Mutating a nanobody against a DUF5615 domain-containing protein

Target, a DUF5615 domain-containing protein from Alphaproteobacteria: MRFLADECCPKAVVDRLRADGHDVRYAAETDHRAADEDLLRVANAEDRFIVTEDFDFGDMLIRDRLPAVGAIILYLPKLDPQERAARLAVVLAEPGFDPRGALAIVESRRVRQRKLEWS

Starting nanobody, numbered sequentially along its chain: QVQLQESGGGSVQAGGSLTLSCAASGYNFFELDRGWFRQAPGKENEGVAAIDLFDGSTTYADSVKGRFTISRDNAKDTVYLRMNSLKPEDTAIYYCASKAPPRRGRSGRIYWGQGTQVTVSS

All structures and changes in binding here come from prediction, not measurement.

Q: What does K99Y, in the nanobody's CDR3, do to the starting design?

A: The candidate is predicted to bind about as well, so the start remains the incumbent. Lys99 has no steady contact to lose. The tyrosine variant cannot be placed reliably on the target, leaving the new ring's role unknown.

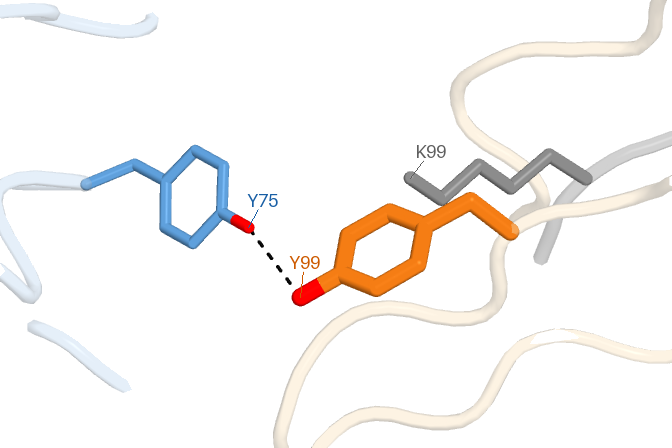
K99Y near target Tyr75, with the old side chain gray, the new one orange and target residues blue. The close-ups each come from a single predicted structure, whose polar contacts are dashed; only those that persist from model to model count as bonds in the text.

Q: How does R104K in CDR3 fare?

A: Predicted binding is about the same, and Arg104 stays. The arginine forms salt bridges with target Asp6, Asp36 and Asp54, whereas lysine keeps the charge but rests against target Cys8. Those bridges therefore seem dispensable.

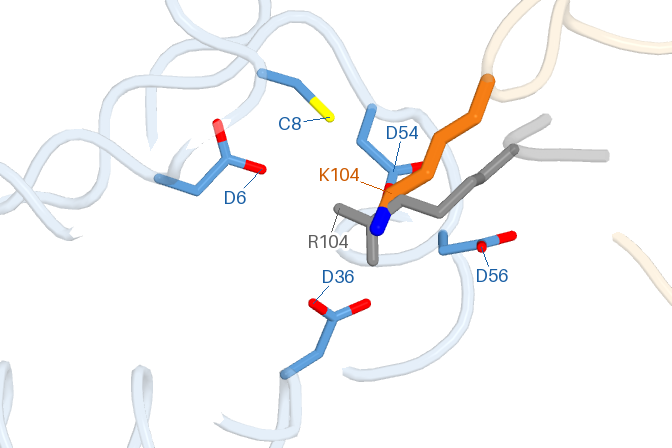
R104K with target Asp6, Cys8, Asp36, Asp54 and Asp56.

Q: What if R104K is joined by Y27G and F30A in CDR1?

A: This candidate is expected to be a weaker binder, with an uncertain position. In the incumbent, Tyr27 makes a backbone hydrogen bond to target Arg63, and Phe30 lies against target Phe55, Gly58, Asp59, Ile62 and Arg63. Since R104K alone changes little, removing one or both rings is the likely cost.

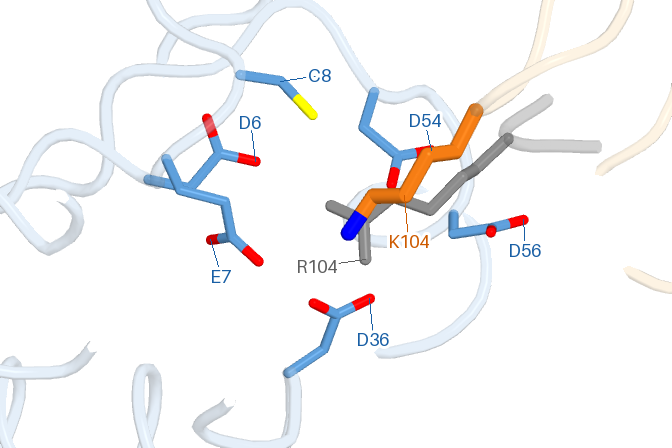
R104K among target Asp6, Glu7, Asp36, Asp54 and Asp56.

Q: How do F29E in CDR1 and P102Y in CDR3 affect binding?

A: The pair is predicted to bind worse and yields no dependable model of the complex. Phe29 only grazes target Asp59 and Arg63, as Pro102 does target Phe55 and Tyr75. Such light contacts do not explain the loss.

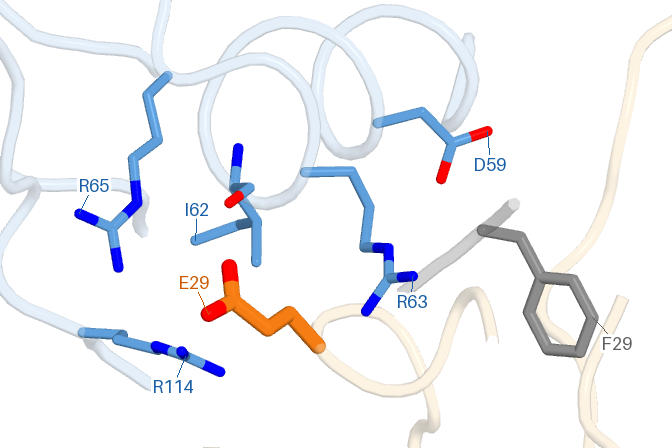
F29E, overlaid on the incumbent's pose, near target Asp59, Ile62 and Arg63.

Q: What happens with F29Y alone?

A: Expected binding hardly changes, and the incumbent stays. Tyrosine brushes target Asp59 and Arg63 just as phenylalanine does, so its added hydroxyl apparently finds nothing useful at this edge of the interface.

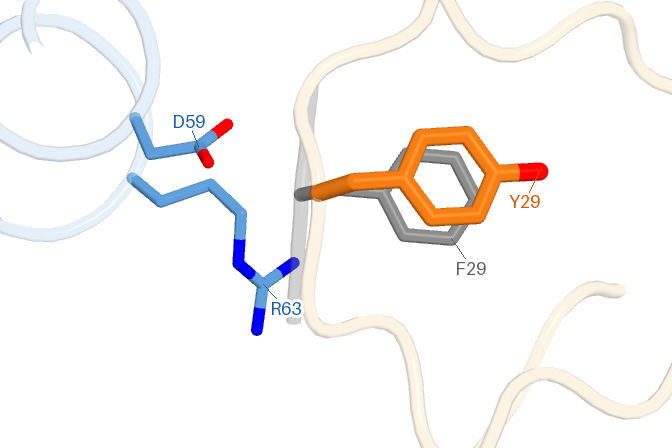
F29Y beside target Asp59 and Arg63.

Q: What follows from F30I in CDR1 with F54Y in CDR2?

A: A weaker binder is expected, and its placement is unclear. Phe30 covers the target's helical patch around Phe55 and Ile62, while Phe54 meets target strand residues Leu103, Ile105, Arg112, Gln113 and Arg114. Either a lost ring or a hydroxyl on a greasy surface could be responsible.

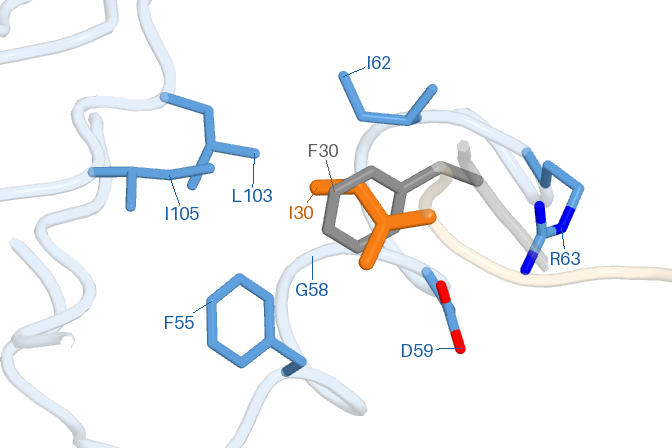
F30I with target Phe55, Gly58, Asp59, Ile62 and Arg63.

Q: What about replacing neighboring CDR3 prolines, with P101Q and P102V?

A: The candidate is predicted to bind worse and has no well-defined docking position. In the incumbent, Pro101 sits against target Phe55, with Pro102 at the fringe. Polar glutamine may suit that ring poorly, or the loop may loosen without its prolines.

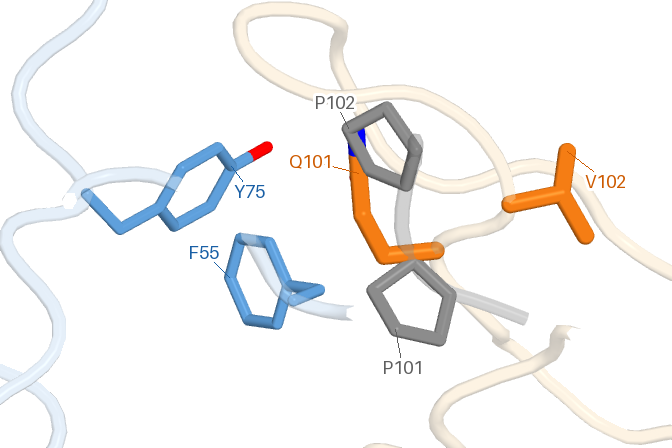
P101Q and P102V near target Phe55 and Tyr75.

Q: How does P102R do by itself?

A: It is expected to make a weaker binder, whose contacts cannot be trusted. Pro102 only skims target Phe55 and Tyr75, yet every replacement so far accompanies a loss. Its rigid backbone may help shape CDR3.

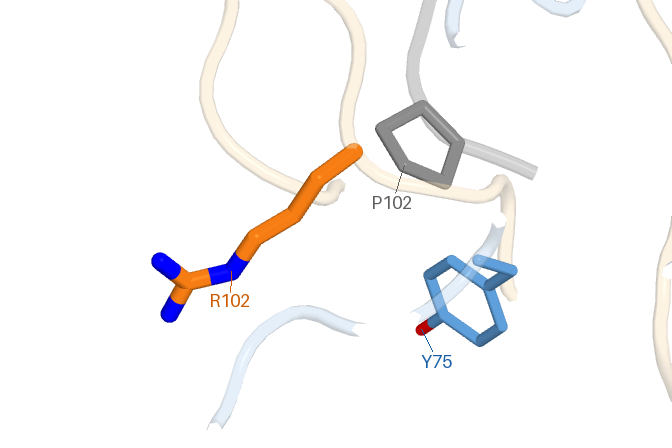
P102R near target Tyr75.

Q: What comes of L53M and F54I in CDR2 with R106I in CDR3?

A: This candidate is predicted to bind better and becomes the incumbent. Met53, like the leucine, just reaches target Arg114. Ile54 keeps target Ile105, Arg112 and Gln113 but leaves Leu103 and Arg114. Ile106 gives up a salt bridge to target Asp56, and nanobody Arg103 comes off target Phe55. Compact isoleucine may fit the strands well, but these lost contacts do not explain the gain, and no single mutation can be credited.

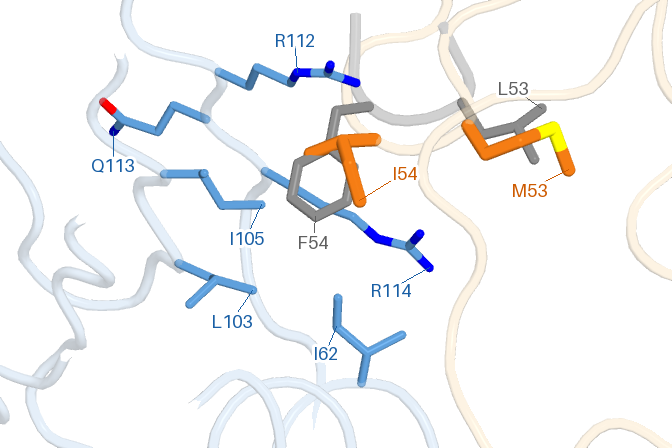
F54I and L53M with target Leu103, Ile105, Arg112, Gln113 and Arg114.

Q: How does the new incumbent respond to F30L and L32V in CDR1 plus I54S in CDR2?

A: The result is predicted to bind far worse, with no reliable placement. Nanobody Phe30 and Ile54 both touch target Ile105, and Leu32 makes a backbone hydrogen bond to target Arg112. Shrinking them together probably strips away much of the hydrophobic contact.

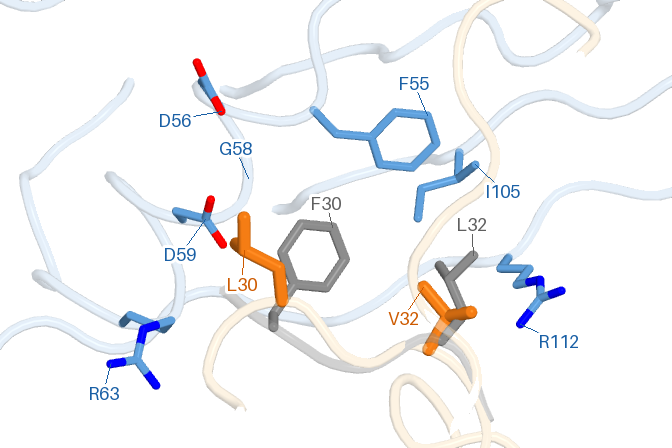
F30L and L32V, overlaid on the incumbent's pose, near target Phe55, Ile105 and Arg112.

Q: What is the effect of D52W in CDR2?

A: A much weaker binder is expected. Asp52 forms a salt bridge with target Arg112, which bulky, uncharged tryptophan cannot make. Although the variant's position is uncertain, this lone mutation suggests that a small acid matters here.

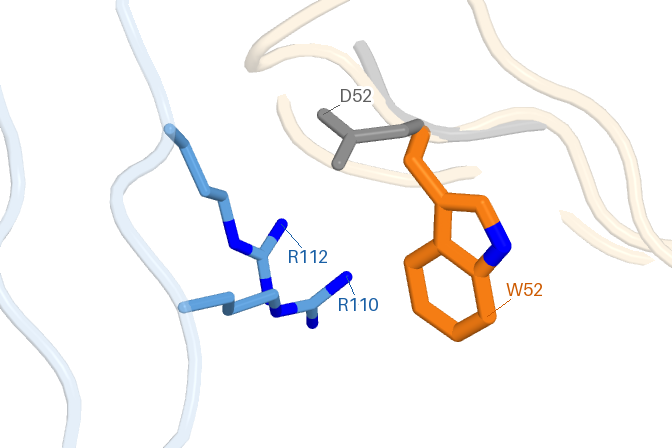
D52W, overlaid on the incumbent's pose, beside target Arg110 and Arg112.

Q: What do F29L and D33R in CDR1 do alongside D52Y?

A: Together they are predicted to bind worse, and the model settles on no clear arrangement. Phe29 is peripheral, but Asp33 and Asp52 both pair with target Arg112. Removing those acids and bringing in a positive charge plausibly accounts for the loss.

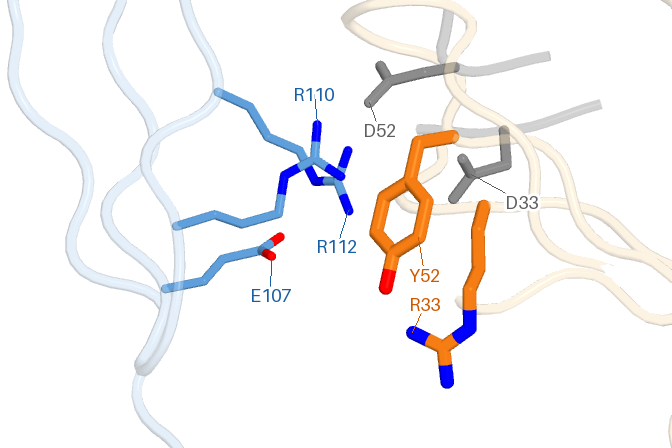
D52Y and D33R near target Glu107, Arg110 and Arg112.

Q: And F29Q combined with D52R?

A: This candidate is expected to be a far weaker binder, with its position unresolved. Phe29 has only slight contacts to lose, while Arg52 would turn attraction to target Arg112 into repulsion. That fits the other losses at position 52, though F29Q may contribute.

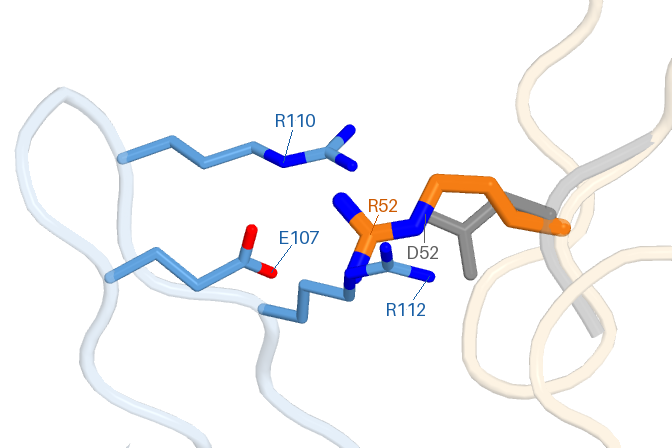
D52R, overlaid on the incumbent's pose, near target Glu107, Arg110 and Arg112.

Q: How do P101F and S107K in CDR3 fare?

A: The pair is predicted to bind better and is carried forward. Phe101 keeps the proline's contact with target Phe55 and adds Tyr75, while neither serine nor lysine at 107 engages the target steadily. Nanobody Phe30 gains target Leu103 but loses its backbone hydrogen bond to Asp59. Nanobody Leu32 reaches target Tyr75, as Pro102 withdraws from that ring and Phe55. Broader hydrophobic contact may be the benefit, though neither mutation is tested alone.

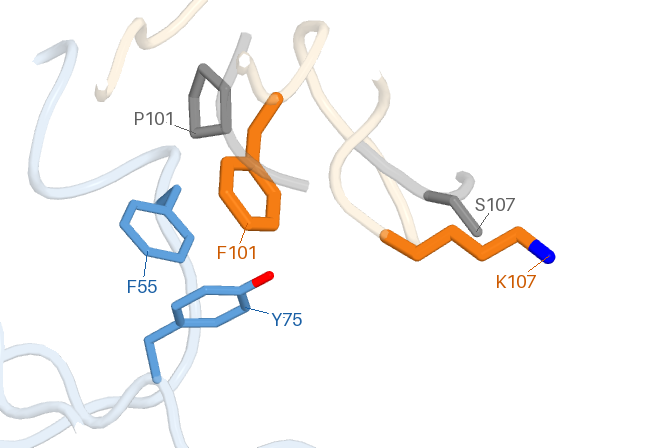
P101F and S107K with target Phe55 and Tyr75.

Q: What happens with I54E and D55E in CDR2 plus K99R in CDR3?

A: The candidate is predicted to bind much worse, and where it would sit is unclear. In the incumbent, Ile54 rests on target Ile105 and Arg112, Asp55 lightly meets target Arg110, Arg112 and Gln113, and Lys99 now touches target Tyr75. Despite the nearby arginines, a charge against target Ile105 may be costly, although the mutations cannot be separated.

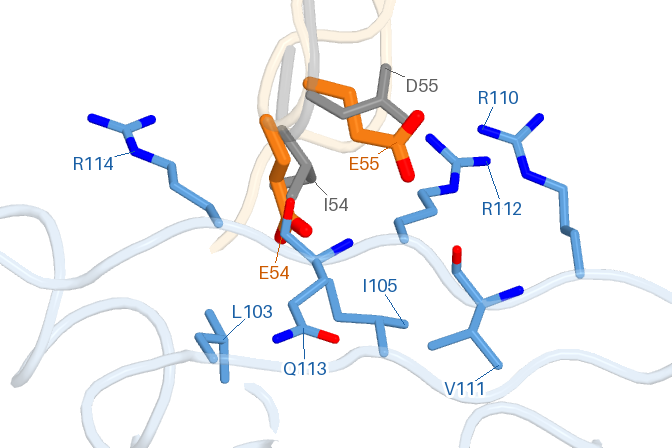
I54E and D55E, overlaid on the incumbent's pose, near target Ile105, Arg110 and Arg112.

Q: What results from F29L and F30Y in CDR1 with F101V in CDR3?

A: A far weaker binder is expected, without a trustworthy bound structure. The incumbent's Phe29 now leans on target Arg63, Phe101 spans target Phe55 and Tyr75, and Phe30 nestles among target Phe55, Gly58, Ile62, Leu103 and Ile105. Burying a hydroxyl in that nonpolar patch is one possible cause.

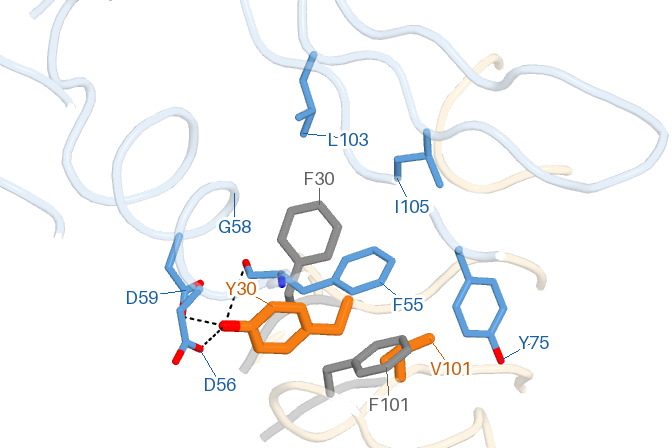
F30Y and F101V with target Phe55, Gly58, Tyr75, Leu103 and Ile105.

Q: What does F101V do alone?

A: It is predicted to bind better, giving a new incumbent. Valine keeps target Phe55 but releases Tyr75, which now hydrogen-bonds to the backbone of nanobody Gly108. Nanobody Phe30 loses target Leu103. The smaller side chain may let CDR3 settle more closely, and the previous candidate's loss now points toward F29L, F30Y or both.

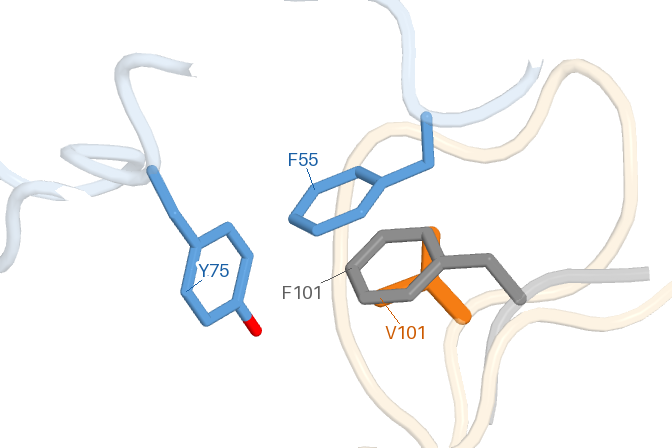
F101V beside target Phe55 and Tyr75.

Q: How do K99Y, R103K and K107L, all in CDR3, perform?

A: This candidate is expected to be a stronger binder and replaces the incumbent. Tyr99 hydrogen-bonds to target Tyr75, which the lysine only grazes. Lys103 trades arginine's salt bridge to target Asp56 for a faint contact. Leu107 lies against target Pro77, as the lysine now does, but offers an uncharged surface. The new hydrogen bond may help, yet K99Y alone changes little in the starting design, so the credit remains unassigned.

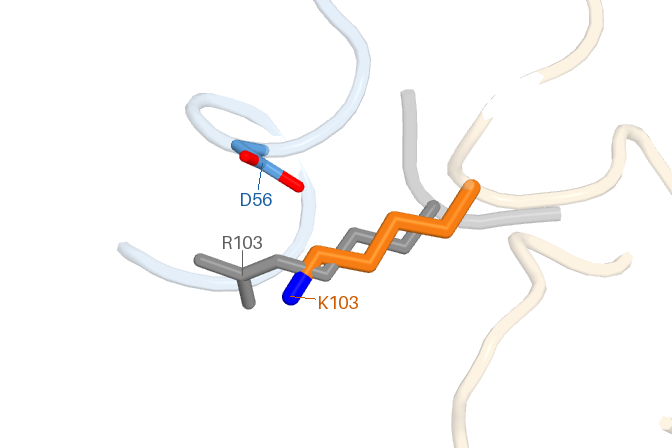
R103K beside target Asp56.

That candidate is the best overall, carrying L53M, F54I, K99Y, P101V, R103K, R106I and S107L. It is predicted to bind far better than the start, though its modelled interface is only moderately certain.

Final nanobody: QVQLQESGGGSVQAGGSLTLSCAASGYNFFELDRGWFRQAPGKENEGVAAIDMIDGSTTYADSVKGRFTISRDNAKDTVYLRMNSLKPEDTAIYYCASYAVPKRGILGRIYWGQGTQVTVSS

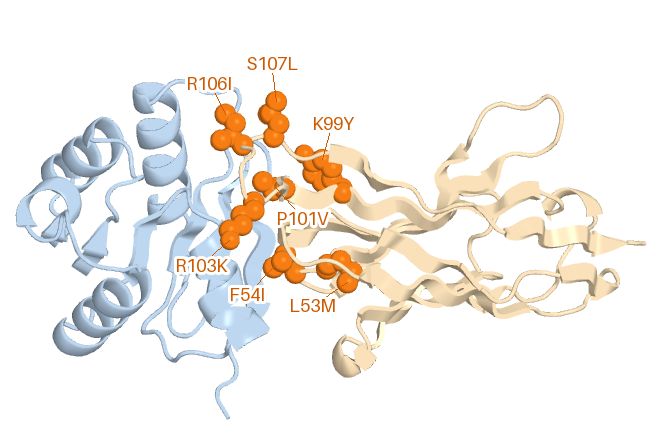
The final complex, with the target pale blue, the nanobody pale orange and side chains that differ from the start as orange spheres.

The predictions favor a binder that combines hydrophobic cover with well-placed acids. Nanobody Phe30 covers target Phe55, Gly58, Ile62 and Ile105, and nonpolar Ile54 meets the target strands at Ile105, Arg112 and Gln113. Target Arg110 and Arg112 call for negative partners: nanobody Asp52 pairs with both, Asp33 with Arg112 and Asp55 with Arg110.

Around target Phe55 and Tyr75, the predictions favor a compact hydrophobic residue at nanobody position 101, with valine ahead of phenylalanine. In the final model, target Tyr75 also touches nanobody Val101 and Leu32 and hydrogen-bonds to Tyr99 and the Gly108 backbone, while nanobody Leu107 covers target Pro77. Salt bridges from CDR3 to the target's aspartates appear expendable.

The clearest things to avoid, judging by single mutations, are tryptophan in place of nanobody Asp52 and arginine in place of Pro102. Combined mutations also argue, less directly, against other substitutions at those positions, replacing Phe30, reversing the charge of Asp33, or putting serine or glutamate at nanobody position 54.